# Reshaping an antibody interface against a DUF2293 protein

The starting design is an antibody Fv modelled against a largely helical face of a DUF2293 domain-containing protein from Hyphomicrobiales.

Target: MTTKRQQAIAKALTSTIPRVPYFDAEAIRGAAGSRRMRDLPPATALWLAAVAYIRHAHTDYDTLLDDGYGRDAARFFVVDAINDVLDRWGATRRLEPDATDEGDDLASGRIDDDQE

Starting design: VH: EVQLLESGGGLVQPGGSLRLSCAASGFTISSDPMSWVRQAPGKGLEWVSSILRSRGRTYYADSVKGRFTISRDNSKNTLYLQMNSLRAEDTAVYYCARLDIGDGGQFAALDVWGQGTTVTVSS VL: QAVLTQPASLSASPGASASLTCTLRSGINVGYRFIYWYQQKPGSPPQYLLRYYSDSYKQQGSGVPSRFSGSKDASANAGILLISGLQSEDEADYYCMIRQQLDAVFGGGTKLTVL

A model of the two together, with the target as the first chain:
């Protein structure tokens, strides 16, 4: 049974990353529909889930962290690789340099607390 | 002053081996990723290999994968390139270079280069 | 298919401007790439000049004169190195580069002759 939210996420996936492979699409759709992302608009949840998925699954990001790079350095270093994957998937959006990793924090359950 | 100095080039027959060295001064070689870039006579630049700073994960161009090994000895502040099964097309000037990632990773440029060492692979 | 294509040579007069192009292969969009530029004078190693993604994300190499600048031509899918106020010491080979993760990919280089 597919909810209206799941249908909106699937529609956002098809419009945003139309050439994503099936197995990657399943992972991204699942992450976008997670409880941690339930308060986000569906298109926002999809985008954050896609970027976080690509960073961990299709770049050297985790390898760089294991090699002792800080998160900011590792994130910046792989931005071009993320955009390469987005190009291959026909994405309508791209990640800017210095983009935050807020989606990773939401997906992992970790929340930055540098609020005032 | 930050400097890199390559050595170990020479004439070698096809199928032979050679080890290049790159001595670093003015910085600690384990602080940044390091790369080898080569330039065949009259040709452009070709990236050969890189090594990451801490755990030392290594990366290779397809043209050298399985034949070349990048490494470093932090106690000697020196980068190495072990080249095996050499071919005529490996004839080039070999440069070592430092990848400057910066504090937040914003640069990602090869900012310091050595003077190069020449490898000639000929019968 | 070369990943980056540069013209083999370019000539320009002292005091003029030179526009060096670096065209990316189809399938790689220049709009979403840092383009790195290097200068190599005869008998010397390459030297980093600058990188360009956009006017908001660019960086000049240390000691590189401001007459060197980067831009892009989206319709040609190309990075551009502009050298204004050409001087005789600008005669050199110029290479563009992009990154594919930790791999670097260089263009074939352009030999700039200053008259």
């Amino acid at each position: 049974m597919t909810t209206k939210r799941q249908q909106a996420i699937a529609k956002a996936l098809t419009s945003t990353i139309p050439r994503v492979p099936y197995f990657d699409a399943e992972a991204i759709r699942g992450a976008a529909g997670s409880r941690r992302m339930r308060d986000l608009p569906p298109a926002t949840a999809l985008w954050l889930a896609a970027v976080a998925y690509i960073r961990h699954a299709h770049t050297d990001y985790d390898t760089l962290l294991d090699d002792g790079y800080g998160r900011d350095a590792a994130r910046f270093f792989v931005v071009d690789a993320i955009n390469d994957v987005l190009d291959r998937w026909g994405a309508t959006r791209r990640l800017e340099p210095d983009a935050t990793d807020e989606g990773d924090d939401l997906a992992s359950g970790r929340i930055d607390d540098d609020q005032e | 002053e930050v400097q890199l100095l390559e050595s170990g080039g020479g004439l070698v027959q096809p199928g032979g081996s050679l080890r290049l060295s790159c001595a670093a001064s003015g910085f600690t070689i384990s602080s940044d990723p390091m790369s080898w870039v080569r330039q065949a006579p009259g040709k452009g630049l070709e990236w050969v290999s890189s090594i990451l700073r801490s755990r030392g994960r290594t990366y290779y161009a397809d043209s050298v994968k399985g034949r070349f090994t990048i490494s470093r000895d932090n106690s000697k502040n020196t980068l190495y390139l072990q080249m095996n099964s050499l071919r005529a097309e490996d004839t080039a000037v070999y440069y070592c270079a430092r990848l400057d990632i910066g504090d937040g990773g914003q640069f990602a440029a090869l900012d310091v280069w050595g003077q190069g060492t020449t490898v000639t692979v000929s019968s | 298919q070369a990943v980056l294509t540069q013209p083999a040579s370019l000539s320009a007069s002292p005091g003029a401007s030179a526009s060096l192009t670096c065209t990316l292969r189809s399938g790689i969009n220049v709009g979403y790439r840092f383009i790195y530029w290097y200068q190599q004078k005869p008998g010397s190693p390459p030297q980093y000049l600058l990188r360009y993604y956009s006017d908001s994300y660019k960086q000049q190499g240390s000691g590189v004169p401001s007459r060197f600048s980067g831009s892009k031509d989206a319709s040609a899918n190309a990075g551009i190195l502009l050298i204004s106020g050409l001087q005789s010491e600008d005669e050199a080979d110029y290479y563009c580069m992009i990154r594919q993760q930790l791999d670097a990919v260089f263009g074939g280089g352009t030999k700039l002759t200053v008259l």

Heavy-chain CDR-H2 grips target Asp67 through backbone hydrogen bonds, while heavy-chain Leu99 and Ile101 and light-chain Leu102 gather around target Phe77. Light-chain aromatic rings rest on target Pro97, and light-chain Arg33 pairs with target Asp84. Numbering is sequential along each chain. All structures and binding outcomes here come from computation, and none has been measured.

1. What is the verdict on heavy-chain I101Q + D103W with light-chain F34R + Q101S? Strongly detrimental, by prediction. Heavy-chain Ile101 lies against target Tyr69 and Phe77, light-chain Phe34 against target Phe76 and Pro97, and light-chain Gln101 hydrogen-bonds to the backbone of target Asp60. Making the first two polar plausibly spoils their packing, but the variant cannot be placed reliably, and no single replacement can be blamed.

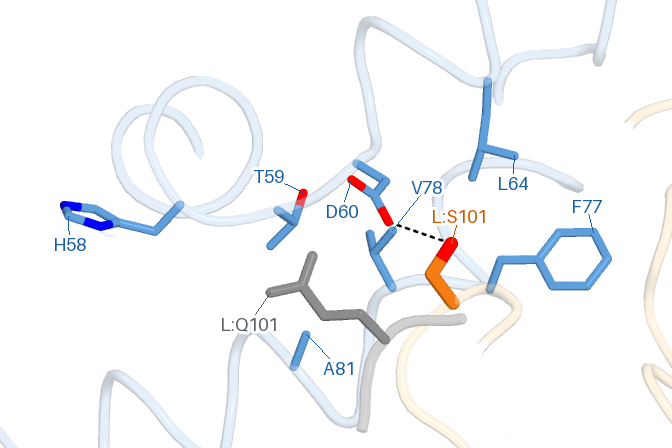
Light-chain Q101S, with the old side chain gray, the new one orange, and target residues including Thr59, Asp60 and Ala81 blue. Throughout, dashed lines are the polar contacts of just the one model drawn; the text follows the consensus of the predictions, so the two can differ.

2. Does light-chain Y57T + L102Q make this binder stickier? No, it is predicted to be far less sticky. Tyr57 covers target Pro97 and Asp98, and Leu102 meets target Phe77. Threonine lacks the broad ring and glutamine is polar, so both patches may suffer, though there is no dependable structure to check.

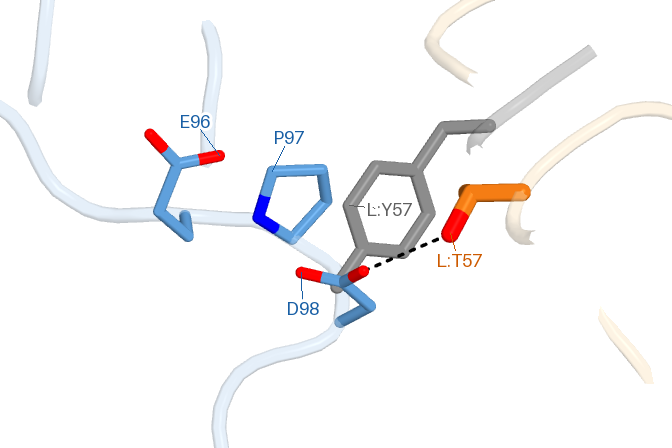
Light-chain Y57T beside target Glu96, Pro97 and Asp98.

3. Would you keep heavy-chain P33I or drop it? Keep it; predicted binding improves. This CDR-H1 position touches target Tyr69 before and after, but branched isoleucine may fit the ring better than compact proline. Elsewhere, light-chain Tyr57 gains contact with target Glu96. This variant becomes the working design, on which further replacements are made.

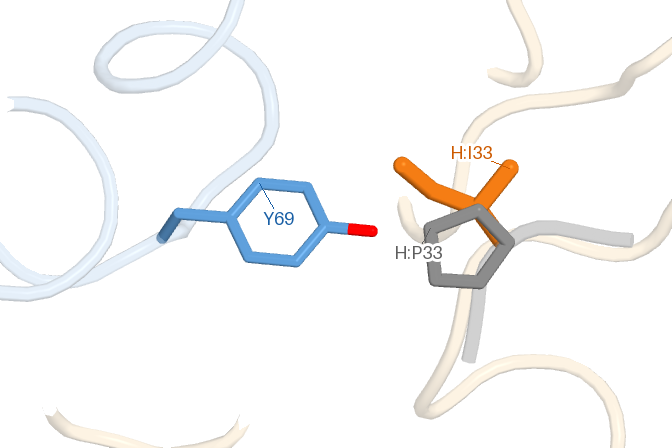
Heavy-chain P33I beside target Tyr69.

4. Is heavy-chain D103A positive, negative or null for predicted affinity? Null, most likely. This CDR-H3 aspartate only grazes target Asp72 and Ala73, and alanine just brushes Ala73. Removing a negative charge near an acidic residue might seem useful, but the contact is apparently too slight to matter. Asp103 stays.

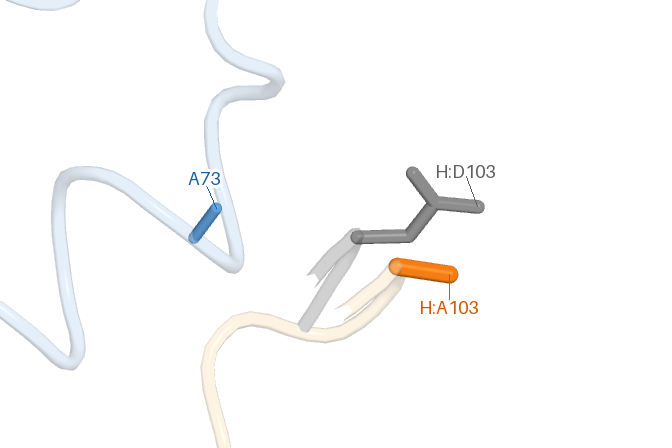
Heavy-chain D103A near target Ala73.

5. Would you expect heavy-chain R55K to help the binder engage? No, modelled engagement seems unaffected. Arginine's hydrogen bond to the backbone of target Asp66 gives way to simple packing by lysine. The positive charge and the loop's backbone bond to target Asp67 both survive, which may explain the tolerance. Arg55 is retained.

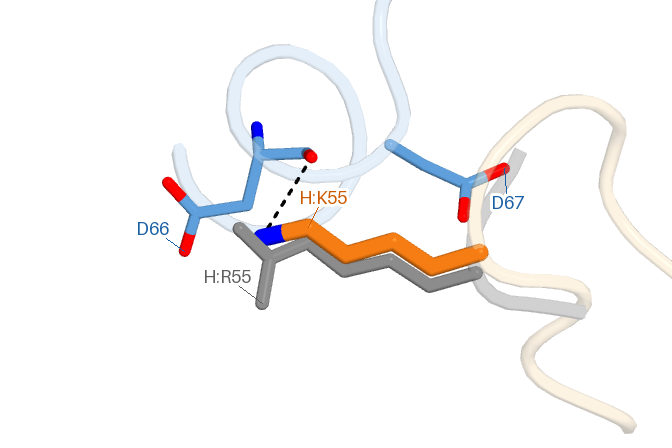
Heavy-chain R55K beside target Asp66 and Asp67.

6. What is the verdict on heavy-chain G104S? Neutral, in the prediction. Glycine skims target Asp72, Ala73 and Phe76, while serine makes no lasting contact, so there seems little to lose. Light-chain Gln101 gains a hydrogen bond to the backbone of target His58 without evident benefit, and the working design is unchanged.

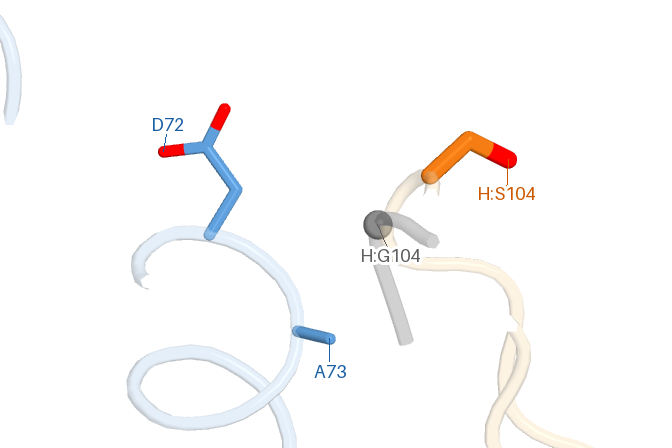
Heavy-chain G104S near target Asp72 and Ala73.

7. Does heavy-chain I101Y make the binder stickier? No, it is computed to be less sticky. Tyrosine keeps isoleucine's contacts with target Tyr69 and Phe77, adds packing against target Ala73, and hydrogen-bonds to that residue's backbone. These contacts do not explain the loss; perhaps the larger, rigid ring fits awkwardly here. Ile101 remains.

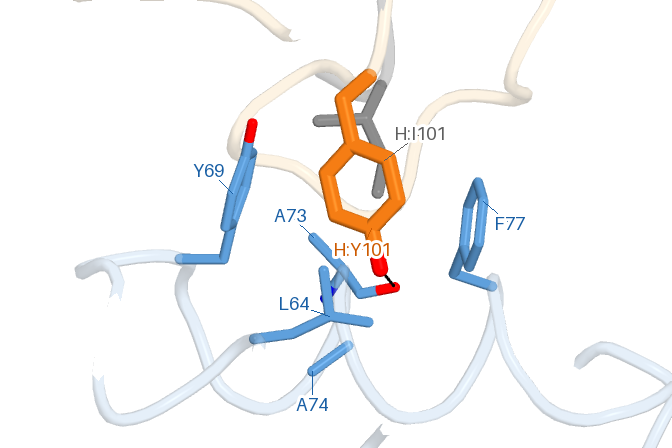
Heavy-chain I101Y among target Tyr69, Ala73 and Phe77.

8. Would you keep heavy-chain R55S + Q106M with light-chain Y53G + Q101Y? Drop it; predicted binding suffers badly. The replacements remove the light-chain Tyr53 ring from target Pro97 and the heavy-chain arginine that bonds to the backbone of target Asp66. Both glutamines touch the target only lightly beforehand. Lost packing or crowding by the new tyrosine could be responsible, but the model settles on no convincing arrangement.

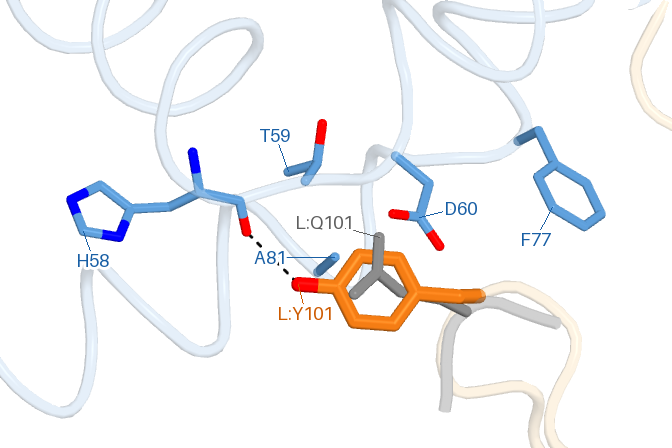
Light-chain Q101Y near target Thr59, Asp60 and Ala81.

9. Would you expect heavy-chain S54R + G102S with light-chain F34W + L102F to help engagement? Yes, the prediction says it should. Light-chain Trp34 keeps the contacts with target Phe76 and Pro97 and adds packing against Asp80. Light-chain Phe102 reaches beyond target Phe77 to Asp60 and Leu64. Heavy-chain Arg54 retains the backbone bond to target Asp67, while heavy-chain Ser102 makes no stable contact. Light-chain Tyr32 and Tyr53 also gain hydrogen bonds to target Asn83. Broader rings and added positive charge plausibly suit this aromatic, acidic surface, though the credit cannot be divided. All four replacements enter the working design.

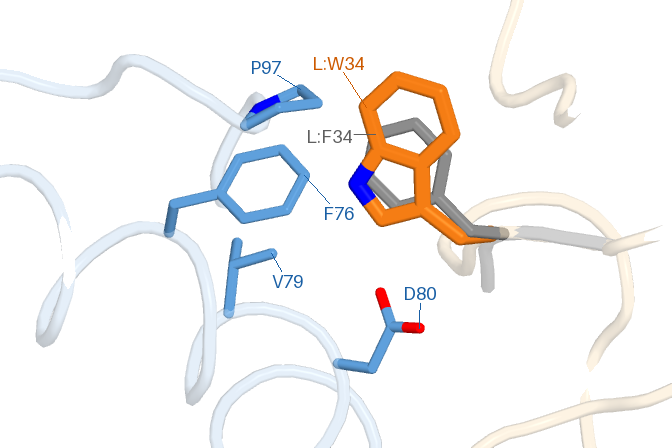
Light-chain F34W beside target Phe76, Asp80 and Pro97.

10. How would you rate heavy-chain G104S + Q106A with light-chain W34F + R99L for predicted affinity? Negative, most likely. In the light chain, Phe34 gives up packing against target Asp80, Leu99 scarcely reaches the target Phe77 that arginine leans on, and Arg51 loses contact with target Phe76. The heavy-chain replacements stay peripheral. Thinner light-chain coverage is a reasonable explanation, and the variant is set aside.

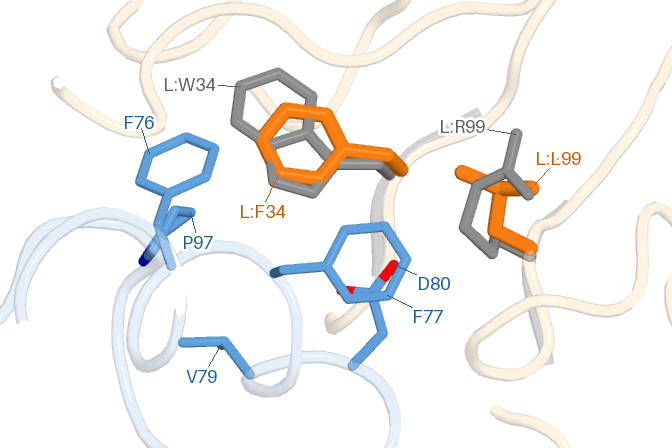
Light-chain W34F + R99L near target Phe76, Phe77, Asp80 and Pro97.

11. What is the verdict on heavy-chain A108I? Neutral, as computed. This CDR-H3 alanine already meets target Phe76 and Phe77, and isoleucine meets the same rings. The extra hydrocarbon appears to fit without adding anything on its own, so the working design keeps alanine.

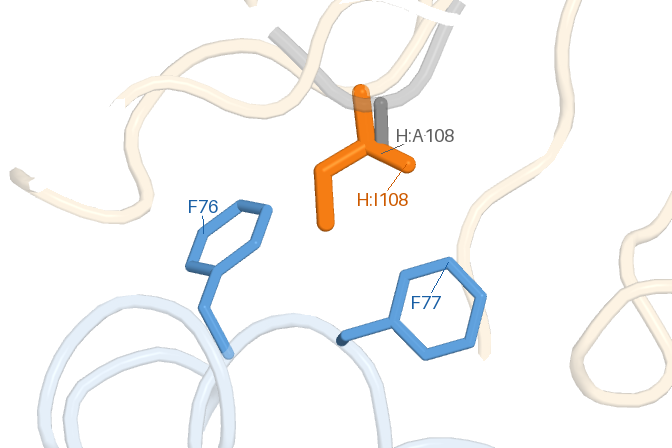
Heavy-chain A108I beside target Phe76 and Phe77.

12. Does heavy-chain R55K + S102D with light-chain W34F + Q101G make the binder stickier? No, it is modelled as about equally sticky. Heavy-chain Lys55 forms a salt bridge with target Asp66, and heavy-chain Asp102 grazes target Ala73. Light-chain Phe34 loses packing against target Asp80, and light-chain Gly101 forfeits glutamine's packing and its bond to the backbone of target Asp60. Gains and losses may cancel, or each may be small. Nothing is carried forward.

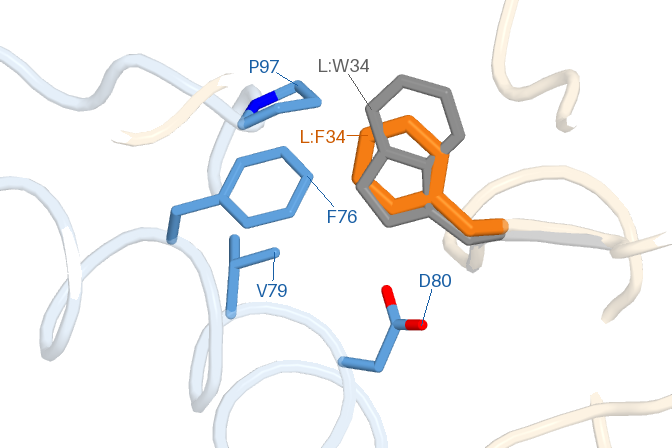
Light-chain W34F beside target Phe76, Asp80 and Pro97.

13. Would you keep heavy-chain R54K with light-chain W34V + Y57H + R99I? Drop it; computed binding falls sharply. In the light chain, Trp34 and Tyr57 both lie against target Pro97, and Arg99 against target Phe77. All three become smaller, whereas the heavy-chain replacement conserves charge. Lost surface contact is a likely cause, although no trustworthy complex emerges to show it.

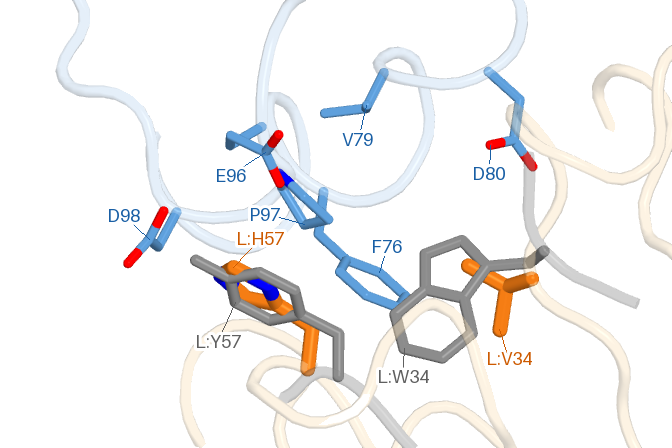
Light-chain Y57H + W34V near target Phe76, Asp80, Pro97 and Asp98.

14. Would you expect heavy-chain D100Y + A108I to help engagement? Yes, it is predicted to help. Ile108 meets target Phe76 and Phe77 as alanine does, and neither Asp100 nor Tyr100 holds a contact with the target. Light-chain Trp34 and Arg51 even lose touch with target Phe76, so the contacts do not explain the gain. Since A108I alone is neutral, D100Y seems to matter, alone or in partnership, perhaps by shaping CDR-H3 or removing negative charge. Both join the working design.

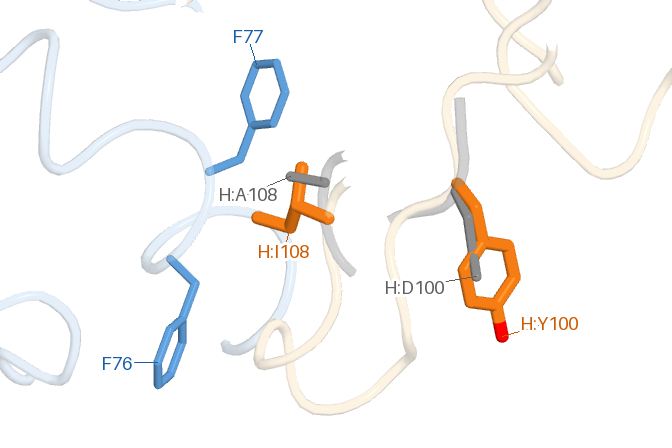
Heavy-chain D100Y + A108I shown with target Phe76 and Phe77.

15. Is light-chain Y57R positive, negative or null for predicted affinity? Strongly negative, most likely. Tyrosine lies along target Glu96, Pro97 and Asp98 and hydrogen-bonds to Asp98. Arginine forms salt bridges with both acids, yet light-chain Tyr32 and Tyr53 lose their bonds to target Asn83, and light-chain Arg33 its packing against target Asp80. The ring may seat the neighbouring loops in a way that charge pairing cannot. Tyr57 stays.

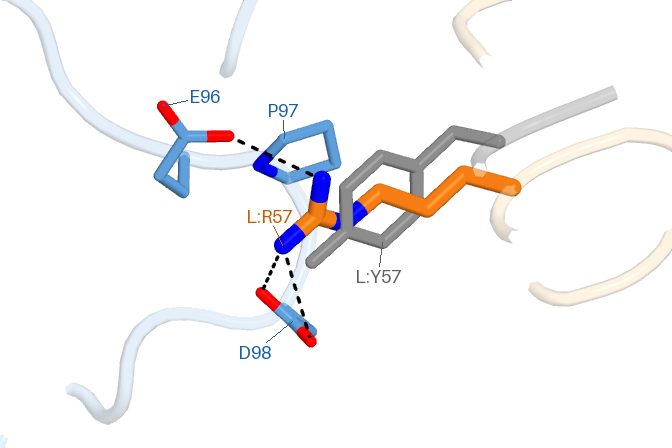
Light-chain Y57R beside target Glu96, Pro97 and Asp98.

16. What is the verdict on heavy-chain G104S + Q106R? Neutral, by prediction. Serine, like glycine, only brushes the target around Asp72 and Phe76. Arginine lies more fully against target Phe76 than glutamine does, but this edge of CDR-H3 appears to contribute little. Neither replacement is adopted.

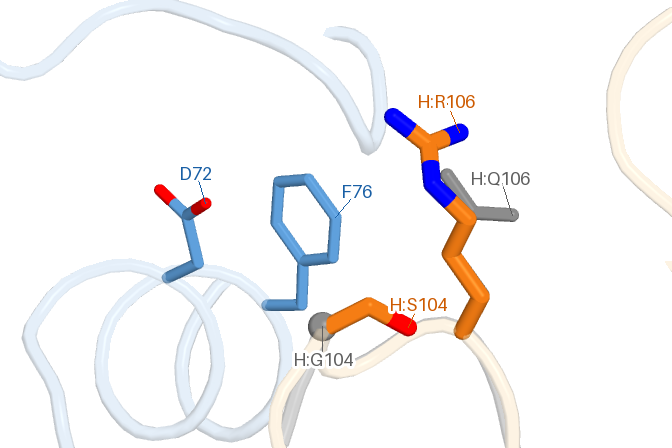
Heavy-chain G104S + Q106R near target Asp72 and Phe76.

The best design overall is variant 14, carrying heavy-chain P33I + S54R + D100Y + G102S + A108I and light-chain F34W + L102F. It is predicted to bind far better than the start, with a confidently modelled interface.

Final design: VH: EVQLLESGGGLVQPGGSLRLSCAASGFTISSDIMSWVRQAPGKGLEWVSSILRRRGRTYYADSVKGRFTISRDNSKNTLYLQMNSLRAEDTAVYYCARLYISDGGQFIALDVWGQGTTVTVSS VL: QAVLTQPASLSASPGASASLTCTLRSGINVGYRWIYWYQQKPGSPPQYLLRYYSDSYKQQGSGVPSRFSGSKDASANAGILLISGLQSEDEADYYCMIRQQFDAVFGGGTKLTVL

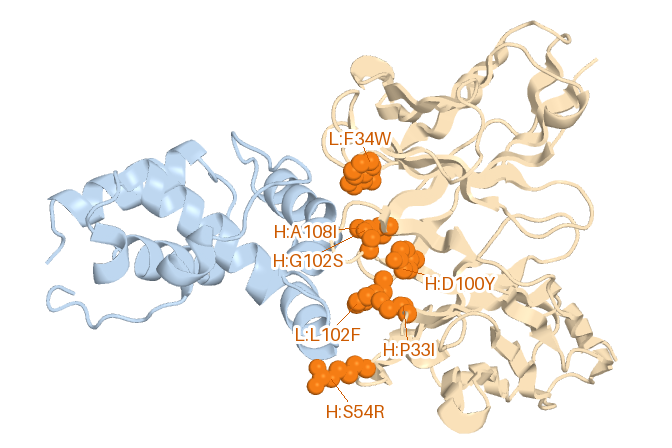
The final complex, with the target pale blue, the binder pale orange, and side chains that differ from the start as orange spheres.

So what does this target want from a binder? The predictions favor nonpolar packing over target Tyr69, Phe76 and Phe77. Isoleucine is preferred to proline at heavy-chain 33 and to tyrosine at heavy-chain 101, while heavy-chain 108 accepts alanine or isoleucine. Heavy-chain Leu99 and light-chain Arg99 and Phe102 complete the cover. Around target Pro97, they favor aromatic rings at light-chain 34, 53 and 57, with the clearest evidence for Tyr57.

At the acidic borders, the favored design holds target Asp67 with the CDR-H2 backbone and offers positive side chains at heavy-chain 55 for target Asp66 and light-chain 33 for target Asp80 and Asp84. Heavy-chain 103, 104 and 106 appear to offer little. The predictions argue against making the hydrophobic centre polar, replacing the light-chain rings with small side chains, or trading a well-seated ring for salt bridges.